Engineer: The target is transcription factor Pcc1 from Candidatus Lokiarchaeota archaeon: MSSQKSYSIESTITFNFDNSDLRDFSFKAYHPELEIFKTDRSNIIMSKKDSRNLEFKIKSRDITAFRASINDIISFGKVFEGVSSLCEKYTSK

The starting nanobody, numbered sequentially along its chain, is: EVQLVESGGGLVEAGGSLRLSCVASGLDFDDAVMAWFRQVPGQEREFVSYINSNGRNTWYADSVKGRFTISRDNAKNAMYLQMNELKPDDTAVYYCAANDYVTTNFDVAEEYAFWGQGTQVTVSS

A model of the two together, with the target as the first chain:
């Protein structure tokens, strides 16, 4: 009945940022996107850790589900990183 | 210490409306996710609705979709549930739940760290 979310892969990914402002900005950016990543094959938990870390704990049914969850996190991170670089480039001028 | 306090429950006739409130303290509400669950005695807590930290993303259980609206006012550290077209099947204790972390299993009661004491909603026919 209630064991439908049985997970066989658990992993932790930690992003370390240069300062707490960047970490907090990233948390707020990832926050709404994580709900869009919702799937019955994985659970992703995002937390602030220490002063400069953003932690993702991933529990997945199998390696295919794990890979999909990792790709979602990384793909959004690439978009976010690109926008931040453009903003810094223009504001420093 | 985190505290969640629900209010606005009561007795209402079928087809009527109620508005529930949940006021939070002891956590950074701007970063918190919030949800409503409900429970009938002898049954497990049932997901009702979820709202993310900035209020832009909301989810509803199929049984309440179109009748209930979740909202939040971060300046007041408050979350609300507007309940329209109430049915006797909506009779339950309604609980406010919150986390200061984000989980993709936001419709699972066991994923929530903080809970209120609940407010009774009774819908008479």
């Amino acid at each position: 009945m209630s064991s439908q979310k049985s997970y066989s892969i658990e992993s932790t990914i930690t992003f370390n940022f240069d300062n707490s402002d960047l970490r907090d900005f990233s948390f707020k950016a990832y926050h709404p996107e994580l709900e869009i990543f919702k799937t019955d094959r994985s659970n992703i938990i995002m937390s602030k850790k220490d002063s400069r870390n953003l932690e993702f704990k991933i529990k997945s049914r199998d390696i295919t589900a794990f890979r999909a969850s990792i790709n979602d996190i990384i793909s959004f991170g690439k978009v976010f990183e690109g926008v931040s670089s453009l903003c810094e480039k223009y504001t420093s001028k | 210490e985190v505290q969640l306090v629900e209010s606005g429950g009561g007795l209402v006739e079928a087809g009527g409306s109620l508005r529930l409130s949940c006021v939070a303290s002891g956590l950074d509400f701007d970063d918190a996710v919030m949800a409503w669950f409900r429970q009938v005695p002898g049954q497990e807590r049932e997901f009702v609705s979820y709202i993310n930290s900035n209020g832009r993303n909301t989810w509803y259980a199929d049984s309440v979709k179109g009748r209930f609206t979740i909202s939040r006012d971060n300046a007041k550290n408050a979350m609300y549930l507007q309940m329209n077209e109430l049915k006797p099947d909506d009779t339950a204790v309604y609980y406010c739940a919150a986390n200061d972390y984000v989980t993709t299993n936001f419709d699972v009661a066991e994923e929530y760290a903080f809970w209120g004491q609940g407010t009774q909603v009774t819908v008479s026919s």

Analyst: All the structures and binding effects we discuss are computed, not measured.

Engineer: The first trial changes the binder's Tyr50 to Ser, in CDR2. What happens?

Analyst: A predicted loss. Tyr50 rests against the target's Glu35 and hydrogen-bonds to it, while serine seems too short to reach. The binder's Asn57 also loses its bond to the backbone of target Pro32. The starting design remains the baseline.

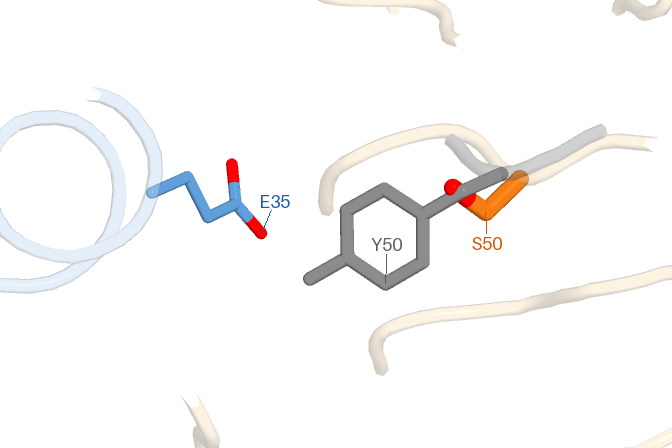
Tyr50 to Ser beside target Glu35, with the old side chain gray, the new one orange and target residues blue. These views use one predicted model apiece and draw its polar contacts as dashes; a bond that most other predictions lack is treated as absent in the text.

Engineer: What about Asp31 to Tyr, in the binder's CDR1?

Analyst: The modelled interaction gets much weaker, with no reliable placement on the target. Asp31 lies against target Phe27 and forms salt bridges with Lys28 and Lys48. Those lysines probably favor a negative charge, which tyrosine lacks.

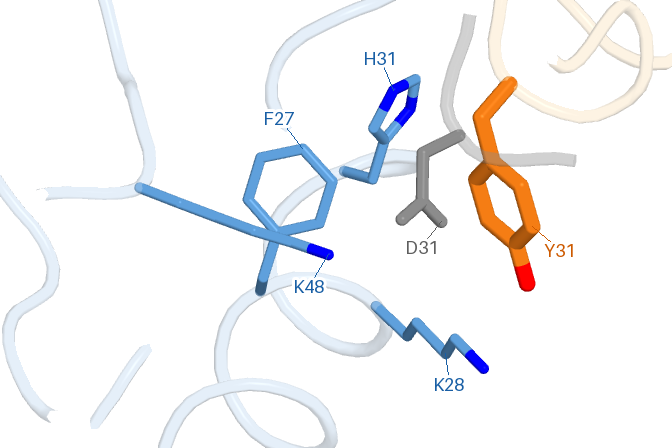
Asp31 to Tyr near target Phe27, Lys28, His31 and Lys48.

Engineer: And Val33 to Ser, in the same loop?

Analyst: Predicted binding is about the same, so Val33 stays. Valine sits against the target's His31 and serine only grazes it, suggesting that this contact contributes little.

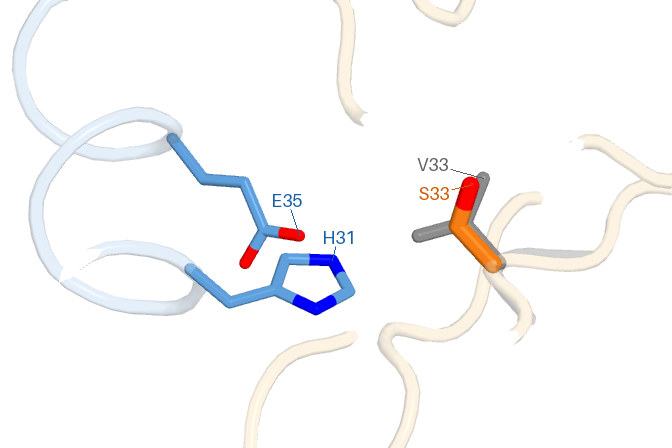
Val33 to Ser near target His31 and Glu35.

Engineer: How does Thr104 to Tyr do, in CDR3?

Analyst: It is a poorer predicted binder. Thr104 nestles among target Leu34, Phe37, Lys38 and Ile44, hydrogen-bonding to Asn43 and the Ile44 backbone. Tyrosine reaches target Thr39 too, but loses the side-chain bond to Ile44, and the binder's Asp107 loses its salt bridge with target Lys38. The ring may crowd the loop.

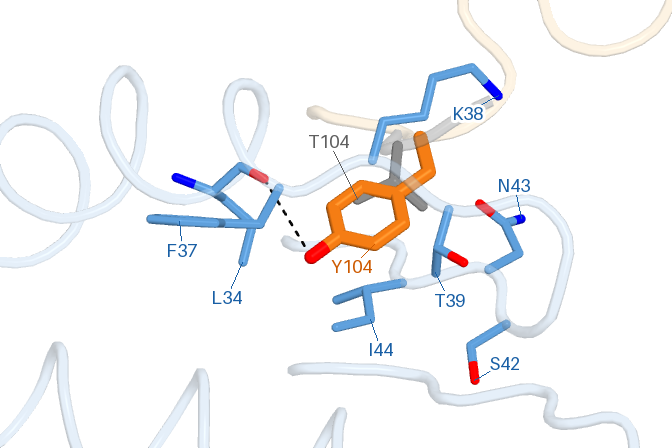
Thr104 to Tyr among target Leu34, Phe37, Lys38, Thr39, Asn43 and Ile44.

Engineer: Suppose CDR3 takes Thr104 to Ser, Phe106 to Leu and Val108 to Pro together.

Analyst: That brings a large predicted loss. Serine keeps the bonds to target Asn43 and Ile44 but gives up threonine's packing. Leucine loses Phe106's contact with target Glu35 and Lys38, and proline loses a marginal touch on Lys5. Reduced packing may explain it, though no single change can be blamed.

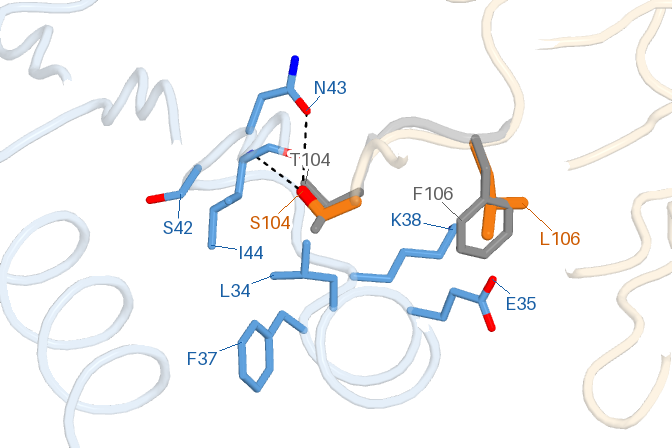
Thr104 to Ser and Phe106 to Leu near target Leu34, Glu35, Phe37, Lys38 and Ile44.

Engineer: What of Asp31 to Gly, Tyr101 to Phe and Val102 to Pro?

Analyst: The modelled interaction is far weaker, and its geometry is uncertain. Glycine removes the charge facing the target's lysines, while phenylalanine keeps the ring that lay on target Ile45 and Ser47. Val102 pairs backbone to backbone with target Met46, and proline, lacking an amide hydrogen, could disrupt that pairing.

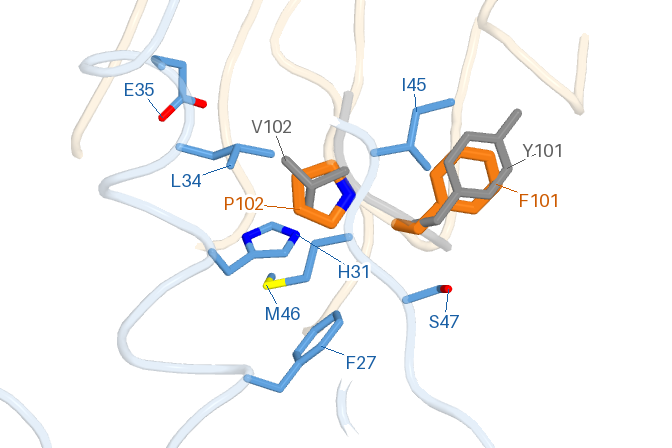
Val102 to Pro and Tyr101 to Phe near target His31, Leu34, Ile45, Met46 and Ser47.

Engineer: Next come Asp31 to Lys, Ser53 to Leu and Asp107 to Tyr.

Analyst: A much poorer predicted binder, with no dependable docking. The binder gives up the acids that paired with target Lys28, Lys48 and Lys38, plus the hydroxyl bonded to target His31. The new lysine may also repel the target's, but these effects can't be separated.

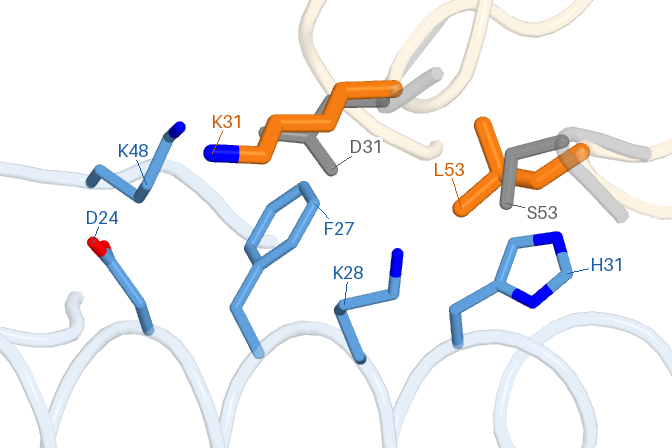
Asp31 to Lys and Ser53 to Leu near target Phe27, Lys28, His31 and Lys48.

Engineer: What does Phe106 to Trp do alone?

Analyst: The modelled interaction is essentially unchanged, and the baseline keeps Phe106. Tryptophan still covers target Glu35 and Lys38 and adds a bond to the Glu35 backbone. That may be offset by the binder's Thr104 losing its hold on target Lys38.

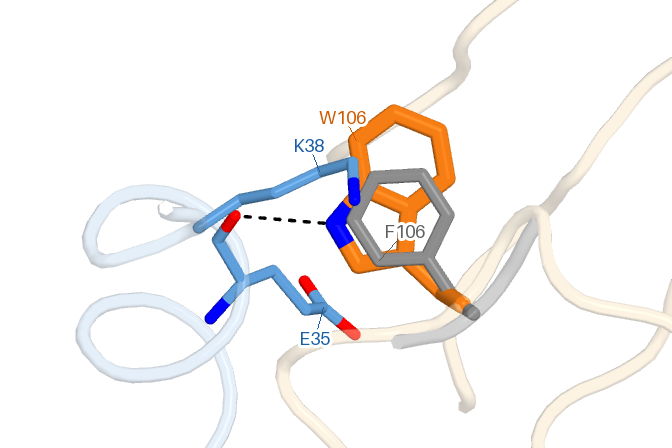
Phe106 to Trp beside target Glu35 and Lys38.

Engineer: How about Ser53 to Glu, Asp100 to Thr and Thr103 to Gln?

Analyst: Together they give a predicted loss. Glu53 preserves the bond to target His31, Gln103 keeps target Asn43 and adds packing on Ile45, and Thr100 drops a faint contact with target Phe27. Elsewhere, the binder's Asp31 loses its salt bridge to target Lys28 and Tyr50 its bond to target Glu35, possibly outweighing the additions.

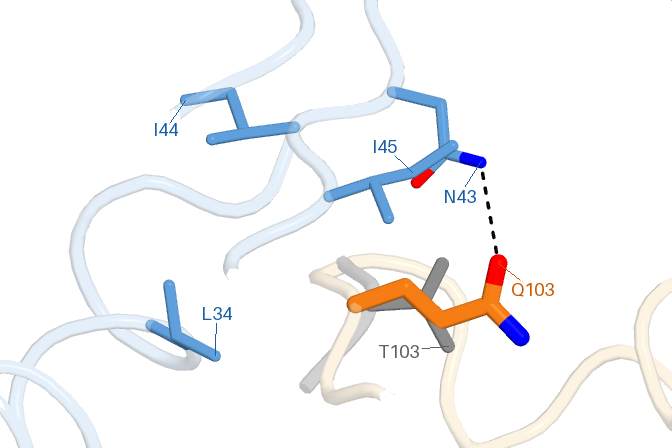
Thr103 to Gln near target Leu34, Asn43, Ile44 and Ile45.

Engineer: And Tyr50 to Asn, Ser53 to Arg and Tyr101 to Phe?

Analyst: This is a better predicted binder and becomes the baseline. Arg53 trades serine's hydrogen bond for packing against target Lys28 and His31, despite sharing the lysine's charge. Phe101 keeps the contacts with target Ile45 and Ser47, while Asn50 scarcely reaches target Glu35, so Tyr50 is dispensable in this combination. The added packing may help, but the credit belongs to the set.

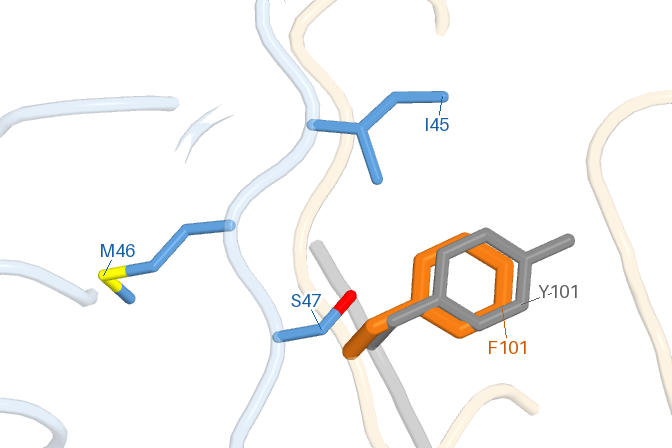
Tyr101 to Phe beside target Ile45, Met46 and Ser47.

Engineer: From there, what about Asn52 to Ser, Arg53 to Phe and Phe101 to Tyr?

Analyst: The modelled interaction weakens. Binder positions 53 and 101 keep their packing partners, and position 52 stays in light contact. The binder's Asn57 loses its bond to target Pro32, but otherwise the contacts explain little.

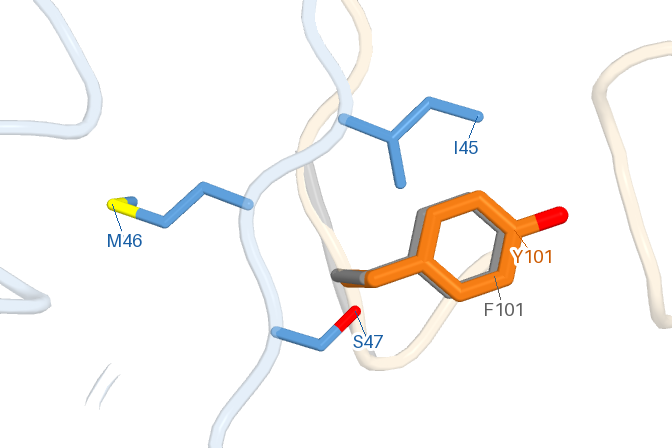
Phe101 to Tyr beside target Ile45, Met46 and Ser47.

Engineer: What if the only change is Phe101 to Arg?

Analyst: There is no clear predicted gain or loss, so Phe101 stays. Arginine also lies across target Ile45 and Ser47, suggesting that a long side chain can substitute for the ring.

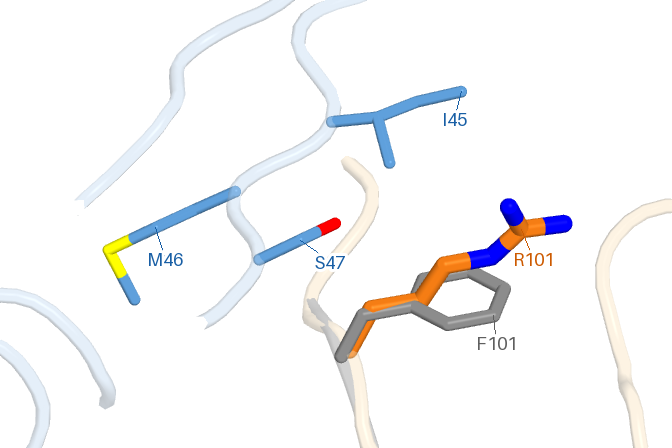
Phe101 to Arg beside target Ile45, Met46 and Ser47.

Engineer: And Glu111 to Asp, in CDR3?

Analyst: That makes a poorer predicted binder. Aspartate retains the bond to target Asn43, but the binder's Asn57 and Phe106 lose contacts with target Pro32 and Glu35, respectively. Reaching with a shorter side chain may shift the binder.

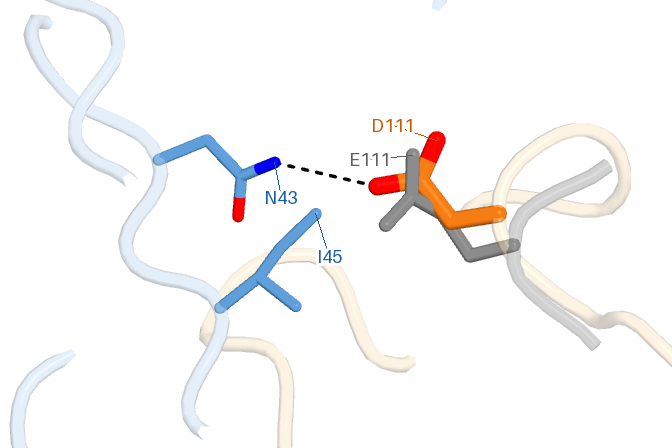
Glu111 to Asp near target Asn43 and Ile45.

Engineer: Take Asn57 to Met, Val102 to Leu and Thr104 to Ile.

Analyst: The predicted loss is large, and no trustworthy complex emerges. Methionine and isoleucine lack the polar groups that bonded to the backbones of target Pro32 and Ile44. Leucine may also overfill valine's place among target Phe27, His31, Leu34 and Met46. Any of these could contribute.

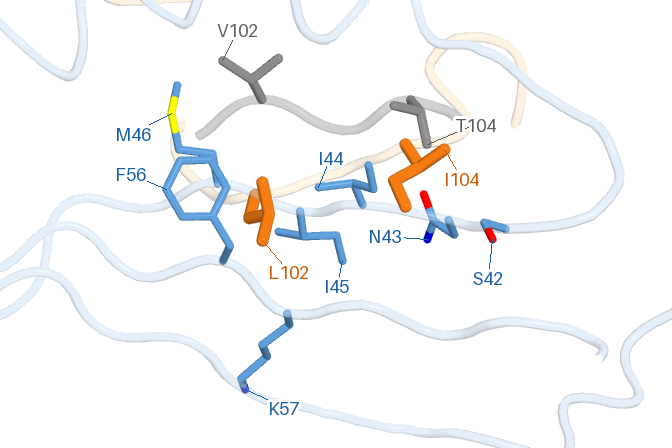
Val102 to Leu and Thr104 to Ile, laid onto the baseline's pose near target Asn43, Ile44, Ile45 and Met46.

Engineer: How does Thr104 to Tyr fare on this baseline?

Analyst: The modelled interaction gets much weaker. Tyrosine again touches more of the target but sacrifices the side-chain bond to its Ile44 backbone. The binder's Asn57, Asn105 and Phe106 also lose contacts, consistent with a site that suits a compact residue.

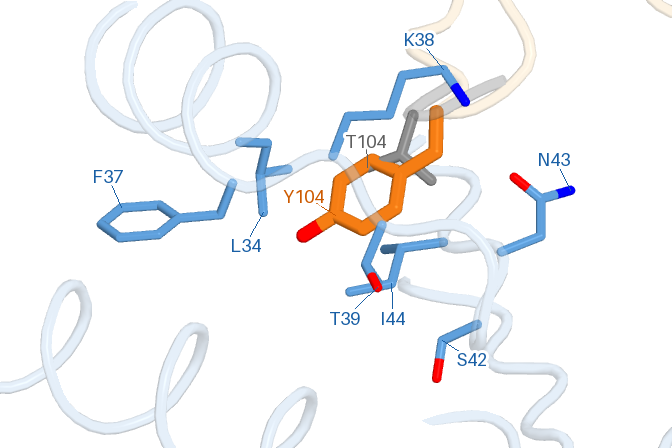
Thr104 to Tyr among target Leu34, Phe37, Lys38, Thr39, Asn43 and Ile44.

Engineer: What about Trp59 to Lys, Phe101 to Trp and Val102 to Pro?

Analyst: A far poorer predicted binder, without a credible binding position. The binder loses the ring that rested on target Glu35 and enlarges the one over target Ile45. Proline again threatens the backbone pairing with target Met46, though it is never tested alone.

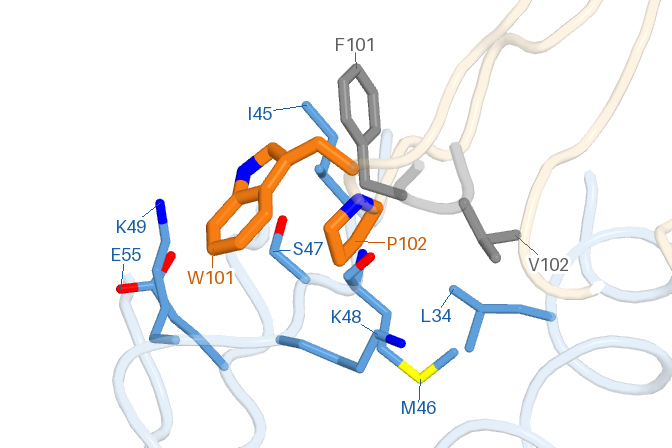
Val102 to Pro and Phe101 to Trp, laid onto the baseline's pose near target Leu34, Ile45, Met46 and Ser47.

Engineer: And Asn52 to Asp, in CDR2?

Analyst: A predicted gain, and it joins the baseline. Both residues only brush target His31, Pro32 and Glu35, and the binder's Val102 loses contact with target Phe27, so the contacts don't explain it. The added charge might complement the binder's neighboring Arg53, but that is conjecture.

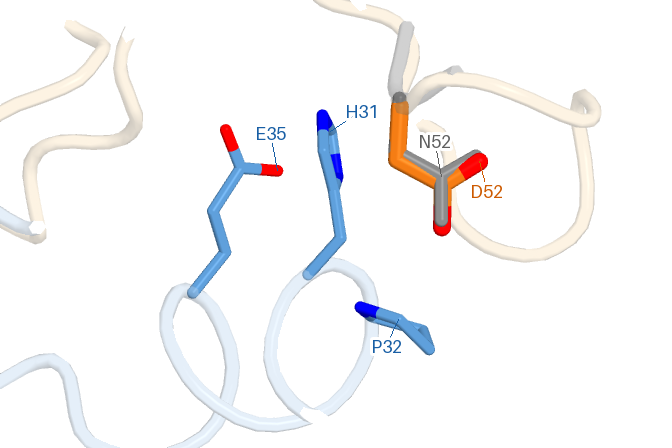
Asn52 to Asp near target His31, Pro32 and Glu35.

Engineer: Consider Trp59 to His, Asp100 to Trp and Phe101 to Ser.

Analyst: The modelled interaction weakens sharply, leaving the arrangement unresolved. The binder's side chains that covered target Glu35, Ile45 and Ser47 shrink, while a bulky ring arrives near target Phe27. Lost packing and crowding are both plausible.

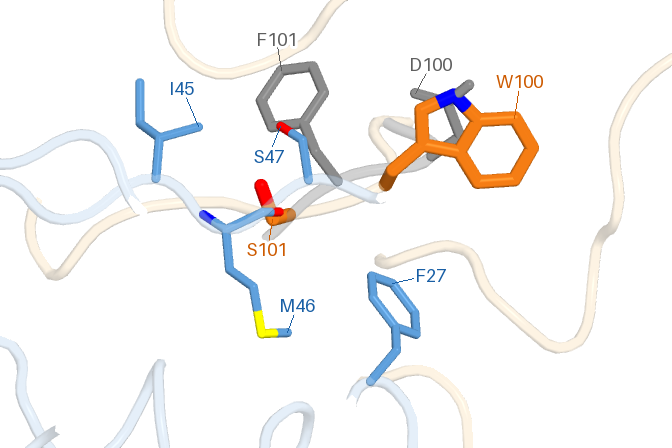
Phe101 to Ser and Asp100 to Trp, laid onto the baseline's pose near target Phe27, Ile45 and Ser47.

Engineer: What does Phe106 to Ser do?

Analyst: It causes a large predicted loss, with no convincing fit to the target. Since tryptophan is tolerated here, a broad ring against target Glu35 and Lys38 seems to be what matters.

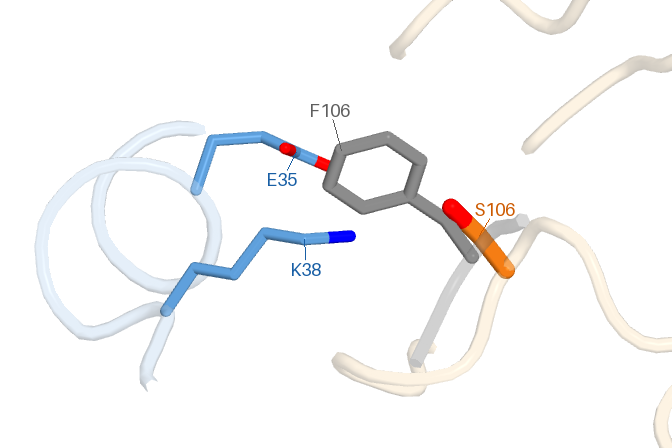
Phe106 to Ser beside target Glu35 and Lys38.

Engineer: Which design comes out best overall?

Analyst: The one carrying Tyr50 to Asn, Asn52 to Asp, Ser53 to Arg and Tyr101 to Phe. It is a better predicted binder than the start, with a moderately confident interface: EVQLVESGGGLVEAGGSLRLSCVASGLDFDDAVMAWFRQVPGQEREFVSNIDRNGRNTWYADSVKGRFTISRDNAKNAMYLQMNELKPDDTAVYYCAANDFVTTNFDVAEEYAFWGQGTQVTVSS

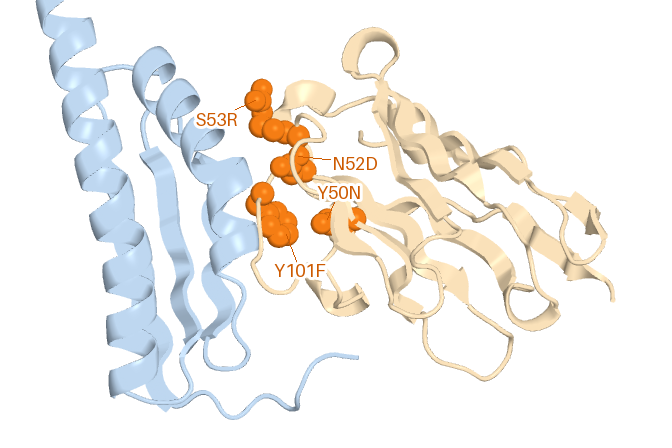
The final complex, with the target pale blue, the binder pale orange and side chains that differ from the start as orange spheres.

Engineer: So what does this target want from a binder?

Analyst: The predictions favor a CDR3 that pairs with the target's strand at Ile44 and Met46. On the binder, that means compact Val102, Thr104 with both its methyl and hydroxyl, a large aromatic at 106 and a ring or long side chain at 101. They also favor binder acids: Asp31 facing target Lys28 and Lys48, Asp107 facing target Lys38, and glutamate over aspartate at 111, beside target Asn43.

CDR2 does best with Asp52 alongside Asn50 and Arg53, with Trp59 still against target Glu35. In the binder, avoid tyrosine at 31 or 104 and serine at 106. Proline at 102 and replacements for Trp59 look risky too, although that evidence comes only from combined changes.